A phenylalanine set among acidic residues, on the face of a helix, was the most distinctive feature of this site. The target was a diguanylate cyclase domain-containing protein from Shewanella, possibly just one domain of it.

Target sequence: MIFSFRNSGFRDPETGVYNQTYFLEVFNREWHRHLREKEQLTLVFLRPHLHETYHHPGLLESLTNNIEKCLLRATDMIARLDDDLFAIGLFNISDHGIEIVVERIEQCMDTFVQEYERDHSFSLGYKIAAVGCRPTREKSLETLFEKVDQLSDELEHNANQHLLSSM

Starting minibinder, 77 residues: HRERRRSNRKRALRRIIKALKEALEELEKILERLRERRKKASGEDAEELEEEEEELEEFIELLRRFIRFFRRLLRRR

Backbone model:
């Protein structure tokens, strides 16, 4: 069934990563699998600060290709939720594993940003919020999204590059 | 500057909601076509189509849940 939909609505045409709709579908399926298996998943919001550079040709495609190369596990997924908001799903992962992946994403982003700033006259920033969760029947997927959104918003008001939490 | 960030966040939420509603409209069209095909099918074909219909209905309900959720976030403040 999902495969009959995939050609018309699964991918963001600008970047080639998943769109909002498909991300929700996959993440919801993983939520229920992790509930059954008593495993931890993680929702990551990556916010590049792009509004000055939004219309730079190929920037978003290059950025997302760079991030995808940092996602080494076959189950890792990335989607674009809005113009300057990416969501990353990390599945069956420990707290230490979350730290490793976030650090790797930061290293890849820092390299990309450094190369971008060398070639252009302005800077490109970013923020990363991540929340690990072992689903229970008392927790909802919406609550995980809300928590990650709260951390992502908090990051816009401070100097931290990332915030990691669990629920 | 707080007002600018809140305005940008609200615009982002509205765009996400719009995208989900557009996807929902397309999925509802697909569901209608699946139901028509199921009426004409028999045996294993009918069972397969019924399974697809149920999966698509669950996906549609998921999108409705998240449209409601994002609307709640939009109204906060």
């Amino acid at each position: 069934m999902i495969f009959s939909f995939r050609n018309s609505g699964f991918r963001d045409p600008e970047t080639g990563v998943y769109n909002q709709t498909y991300f929700l579908e996959v993440f919801n399926r993983e939520w229920h699998r992790h509930l059954r298996e008593k495993e931890q998943l993680t929702l990551v919001f990556l916010r590049p600060h792009l509004h000055e550079t939004y219309h730079h040709p190929g920037l978003l495609e290059s950025l997302t290709n760079n991030i995808e190369k940092c996602l080494l596990r076959a189950t890792d997924m990335i989607a674009r939720l809005d113009d300057d908001l990416f969501a990353i799903g990390l599945f069956n992962i420990s707290d230490h594993g979350i730290e490793i992946v976030v650090e790797r994403i930061e290293q890849c982003m820092d390299t990309f940003v450094q190369e971008y700033e060398r070639d252009h006259s302005f800077s490109l920033g970013y923020k990363i919020a991540a929340v690990g969760c072992r689903p229970t029947r008392e927790k909802s997927l919406e609550t995980l999204f809300e928590k990650v959104d709260q951390l992502s918003d908090e990051l816009e008001h401070n100097a931290n590059q990332h915030l990691l939490s669990s629920m | 500057h707080r007002e600018r960030r809140r305005s940008n966040r609200k615009r982002a939420l509205r765009r996400i909601i719009k995208a989900l509603k557009e996807a929902l409209e397309e999925l509802e069209k697909i569901l209608e076509r699946l139901r028509e095909r199921r009426k004409k099918a028999s045996g294993e074909d009918a069972e397969e189509l019924e399974e697809e219909e149920e999966e698509l209905e669950e996906f549609i309900e998921l999108l409705r849940r998240f449209i409601r959720f994002f609307r709640r976030l939009l109204r906060r403040r």

Every structure and every effect on binding was computed, not measured.

The binder lay with two helices against the target, offering hydrophobic side chains along the middle and arginines to the surrounding carboxylates. Each candidate made a pair of edits to the current lead, initially this starting design.

## Candidate 1

R5→Y with F69→L left the modelled interface about level. On the binder's first helix, tyrosine replaced a glancing contact with a hydrogen bond to target E156 and packing against target R47 and H49. On the second, the smaller leucine kept target E142 but lost F145 and E146. The effects may have cancelled, and neither edit was kept.

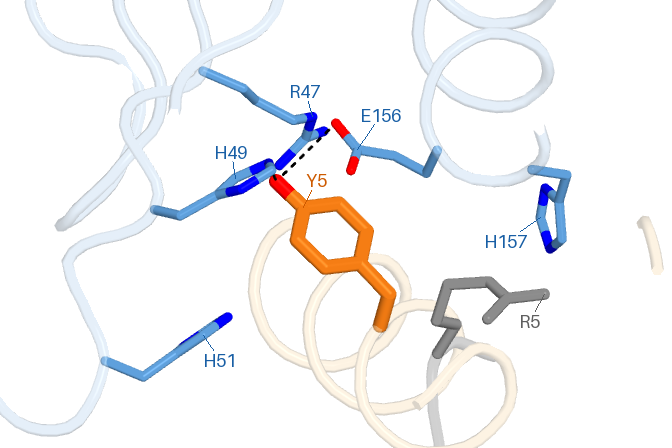
R5→Y near target R47, H49 and E156, with the old side chain gray, the new one orange and target residues blue. These views use one predicted model apiece and draw its polar contacts as dashes; the text counts only contacts that most of the models share.

## Candidate 2

R9→Y and R15→Y brought a large predicted loss. These first-helix arginines had formed salt bridges, R9 with target D149 and R15 with target D82 and D83. The tyrosines still reached D149 and D82, but neutral rings were probably poor substitutes for positive charge.

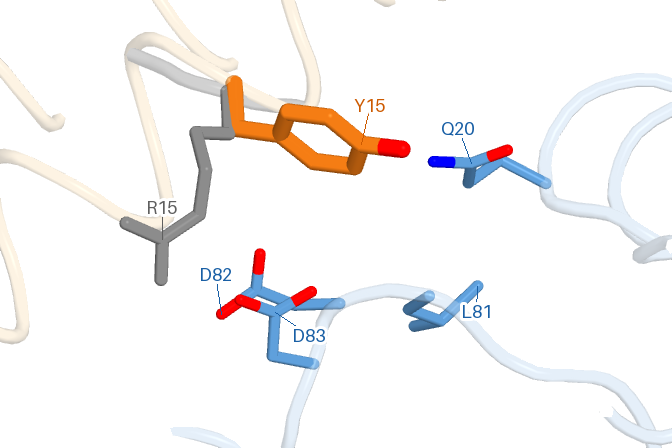
R15→Y beside target D82 and D83.

## Candidate 3

With F59→M and L62→F, both on the second helix, the modelled interface deteriorated sharply. Methionine retained target E25 but gave up I2 and T21, while phenylalanine met target L24 and N28 as leucine had. Either lost packing or added bulk could have been responsible.

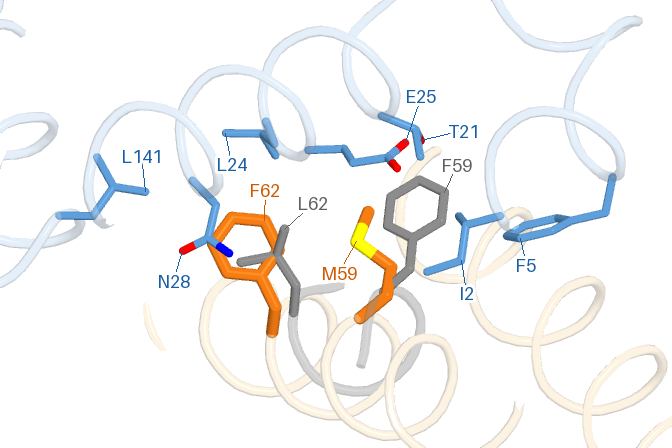
L62→F and F59→M among target I2, T21, L24, E25 and N28.

## Candidate 4

Pairing L20→F with F59→M also produced a large predicted loss. Both positions kept their partners, but binder I16, L27 and L63 parted from target L81, F5 and T21, respectively. The larger ring against target Q20 and L24 may have shifted the helices, though methionine could share the blame.

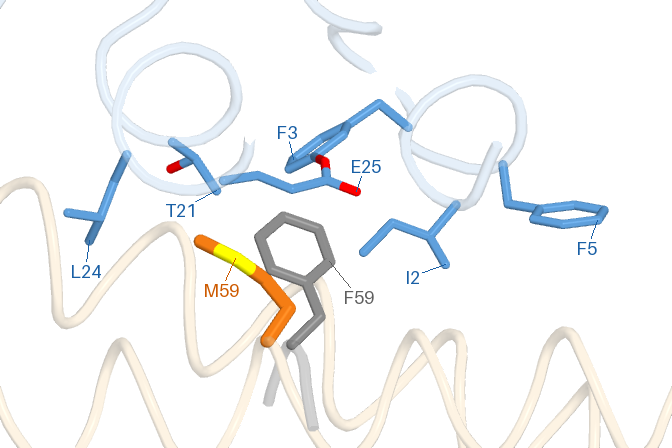
F59→M near target I2, T21 and E25.

## Candidate 5

A23→Y and L62→N made the modelled interface much worse. Alanine had rested against target T21, and leucine against target L24 and N28. No reliable placement emerged for this candidate, so crowding by tyrosine and lost hydrophobic cover from asparagine remained conjectures.

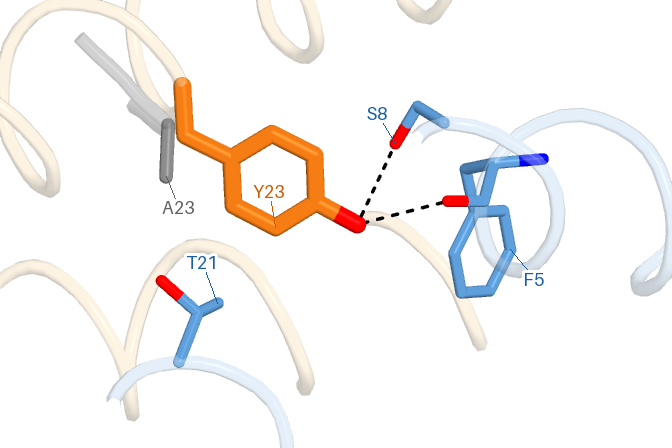
A23→Y with target F5, S8 and T21.

## Candidate 6

F66→W with F69→Y gave a steep predicted loss, and the binder could not be placed with any certainty. Both phenylalanines had lain against target E142 and F145, with F66 also reaching target L24 and L141. That patch may have had little room for larger, more polar rings.

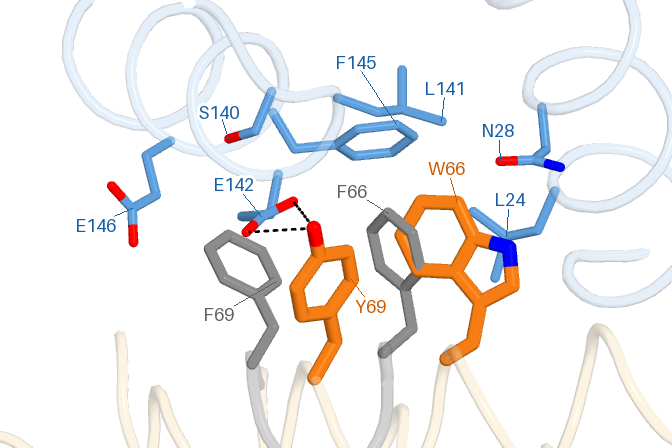
F66→W and F69→Y around target L24, L141, E142 and F145.

## Candidate 7

After F59→L and R65→L, the modelled interface deteriorated badly. Removing arginine ruled out its salt bridge with target E142, and removing phenylalanine took a ring away from target I2, T21 and E25. Lost charge was a plausible cause, but there was no dependable arrangement to inspect.

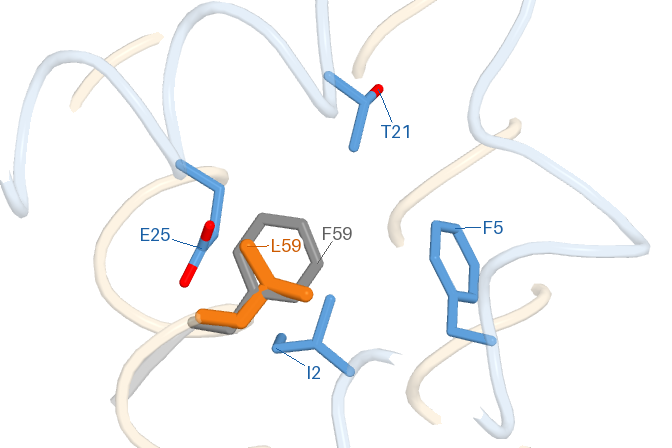
F59→L, laid onto the earlier design's pose, near target I2, T21 and E25.

## Candidate 8

R5→K and L62→K led to a heavy predicted loss, again without a trustworthy placement. R5 had only grazed target E156 and H157, and lysine preserved its charge. Suspicion therefore fell more on position 62, where a charged group replaced the leucine covering target L24.

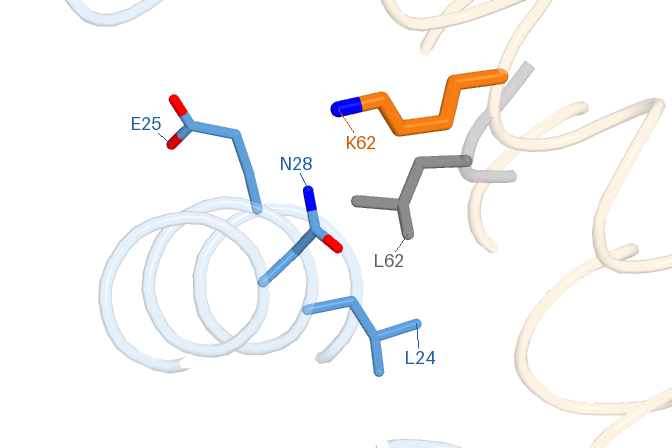
L62→K facing target L24, E25 and N28.

## Candidate 9

R5→Y with I16→M yielded a predicted gain and became the current lead. Where arginine had made little contact, tyrosine hydrogen-bonded to target D153 and lay against E156 and H157. Methionine kept isoleucine's contacts with target L81 and D82, and a backbone hydrogen bond with target Q20 appeared. Either edit, or both, could have helped.

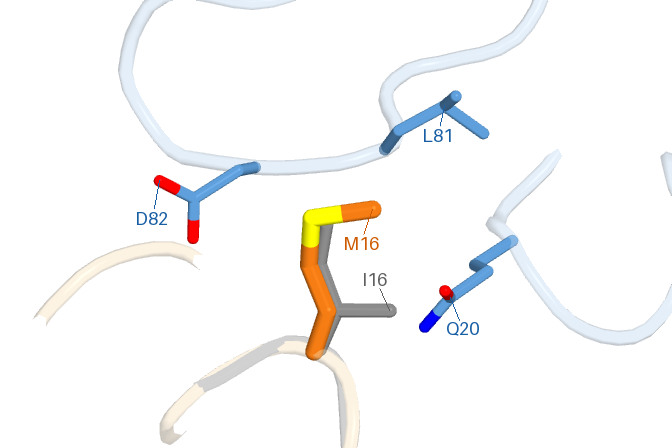
I16→M beside target Q20, L81 and D82.

## Candidate 10

R35→K and F59→L made no appreciable predicted difference and were dropped. Position 35 had no lasting target contact before or after. Leucine held target E25 but lost F5 and T21, and binder Y5 lost its hydrogen bond. New contacts from binder A12 and M16 to target D82 and L85, respectively, may have compensated.

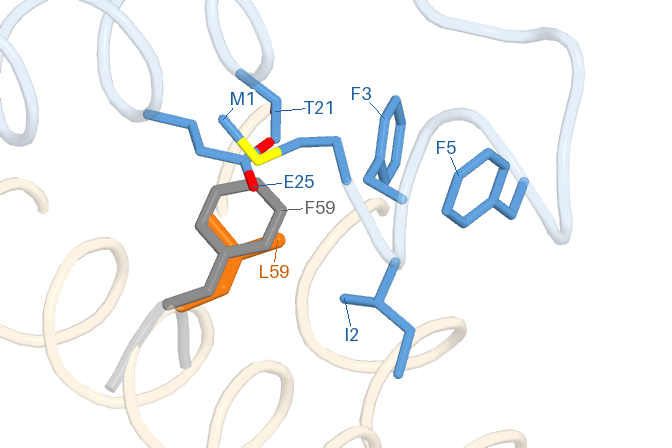
F59→L among target F5, T21 and E25.

## Candidate 11

For Y5→H with L20→A, the predicted loss was large. Histidine preserved the hydrogen bond to target D153, whereas alanine lost target L24 and scarcely reached Q20. Binder L62 and L63 also came away from target L24 and T21, respectively, suggesting that shrinking position 20 loosened the central packing.

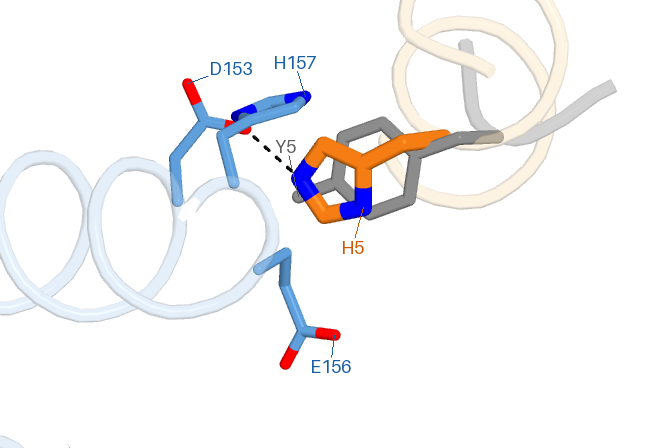
Y5→H near target D153, E156 and H157.

## Candidate 12

With N8→R and F70→W the modelled interface improved, and both edits joined the current lead. Asparagine had lacked a steady partner, but the longer arginine hydrogen-bonded to target H51. Phenylalanine had only brushed target Q20; tryptophan, whose ring carries an NH donor, hydrogen-bonded to it and settled against target F145. Binder M16 also reached target L85. The contributions could not be separated.

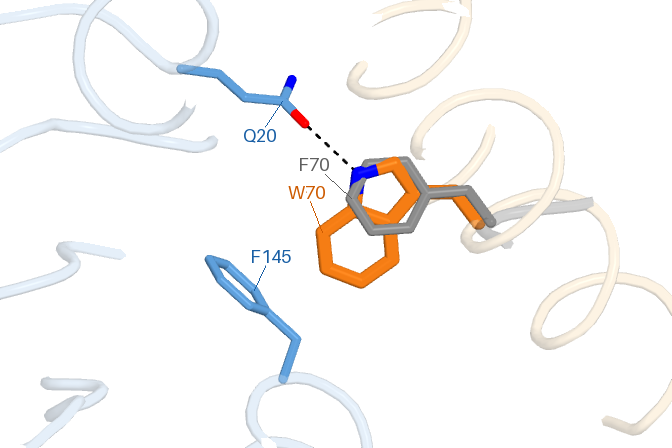
F70→W with target Q20 and F145.

## Candidate 13

A23→I and L62→E caused a large predicted loss. Isoleucine kept target T21 and added R6. Glutamate, however, lost target L24 and sat close to target E142, so repulsion may have compounded the loss of hydrophobic contact. A new salt bridge from binder R8 to target D84 did not make up for it.

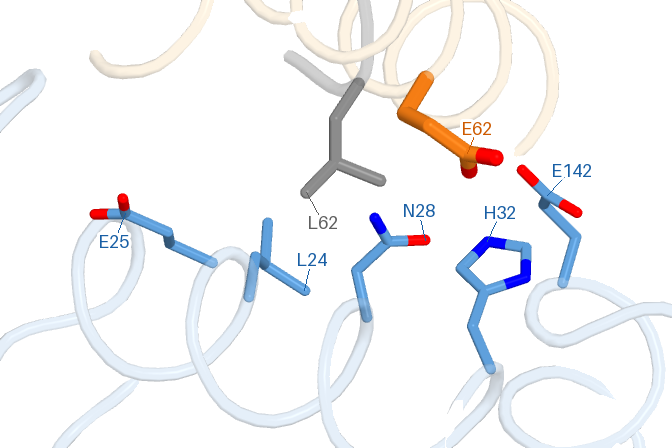
L62→E near target L24, N28 and E142.

## Candidate 14

A23→D with F59→L left predicted binding essentially unchanged, and the current lead stood. Aspartate added a hydrogen bond to target T21, which alanine had simply touched. Leucine lost target I2 but held T21 and E25, again suggesting that the ring at 59 was dispensable.

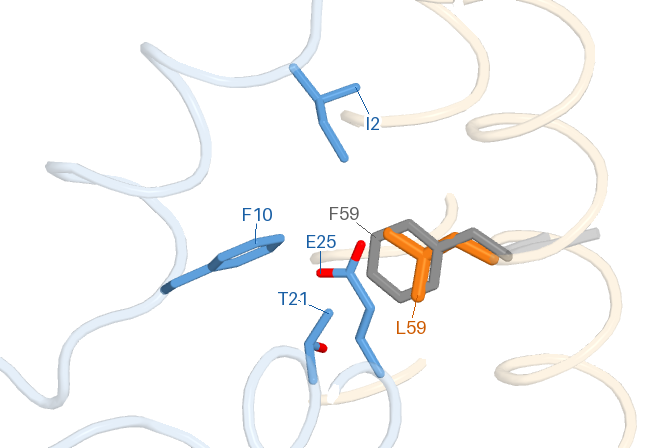
F59→L beside target I2, T21 and E25.

## Candidate 15

A12→S and K29→R brought neither predicted gain nor loss, and were not retained. Serine turned alanine's faint contact with target D82 into a hydrogen bond, while position 29 remained unengaged. Binder M16 lost target L85, perhaps offsetting the new bond.

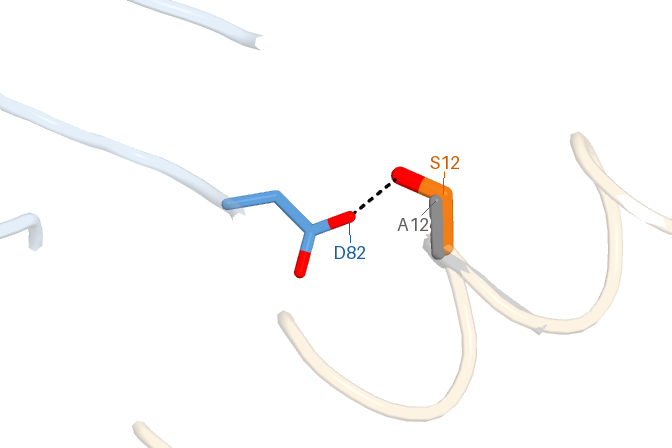
A12→S next to target D82.

## Candidate 16

Under R2→E and L56→T the modelled interface held steady, so the current lead stayed. Neither original residue had engaged the target consistently. Glutamate now hydrogen-bonded to target H157 and threonine touched target I2; the contacts did not explain why this brought no benefit.

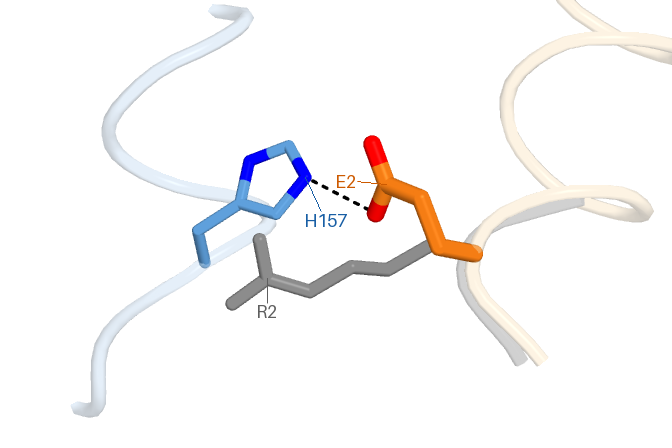
R2→E next to target H157.

## Candidate 17

F66→Y with L73→V resulted in a large predicted loss. Tyrosine hydrogen-bonded to target Q20 and kept L24 and F145, but left L141 and E142. Valine lost leucine's contact with target E146, and binder M16 lost its backbone hydrogen bond with Q20. The new hydroxyl may have rearranged the centre, though the shorter valine could also have mattered.

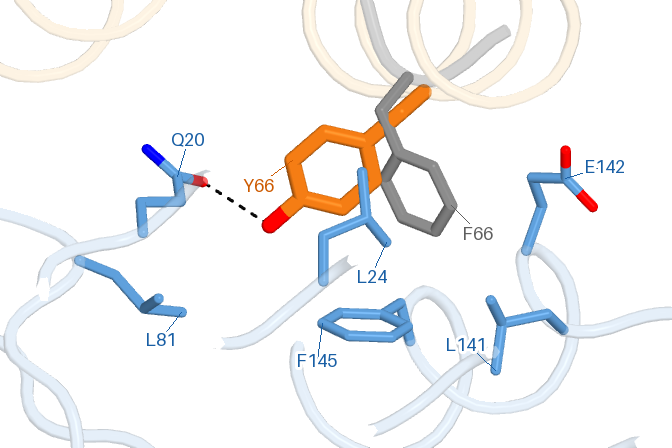
F66→Y among target Q20, L24, L141, E142 and F145.

## The resulting design

The best design overall was candidate 12, which carried R5→Y, N8→R, I16→M and F70→W. It showed a predicted gain over the start, with a confidently modelled interface.

Final sequence: HRERYRSRRKRALRRMIKALKEALEELEKILERLRERRKKASGEDAEELEEEEEELEEFIELLRRFIRFWRRLLRRR

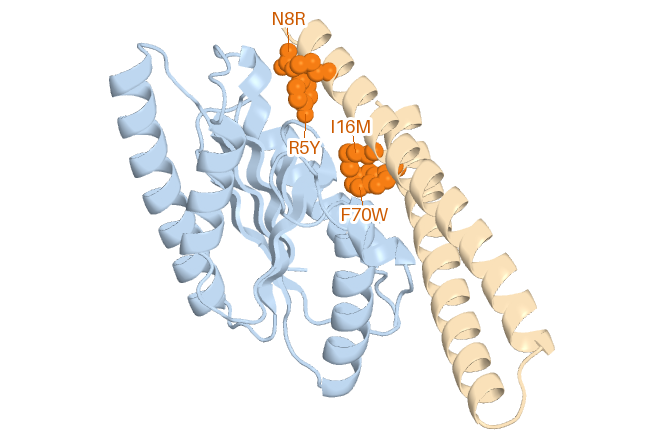
The whole final complex, with the target pale blue, the binder pale orange and side chains that differ from the start as orange spheres.

## What this target wants

The predictions favored a closely fitted hydrophobic centre: binder leucines at 20 and 62 against target L24, and phenylalanines at 66 and 69 against target F145. Around it, they favored keeping binder arginines 9, 15, 65 and 76 opposite target D149, D82/D83, E142 and E146, although R76 was never varied. Predicted gains came from pairs of residues combining packing with hydrogen bonds, binder Y5 with M16 and R8 with W70. Binder position 59 could accept leucine, and 23 aspartate.

The predictions argued against replacing binder L62, resizing L20, enlarging F66, putting methionine at 59 or neutralizing the salt-bridging arginines, with the caution that each was tried only alongside another edit. Extra hydrogen bonds from binder positions 2, 12 and 23 came with no predicted gain.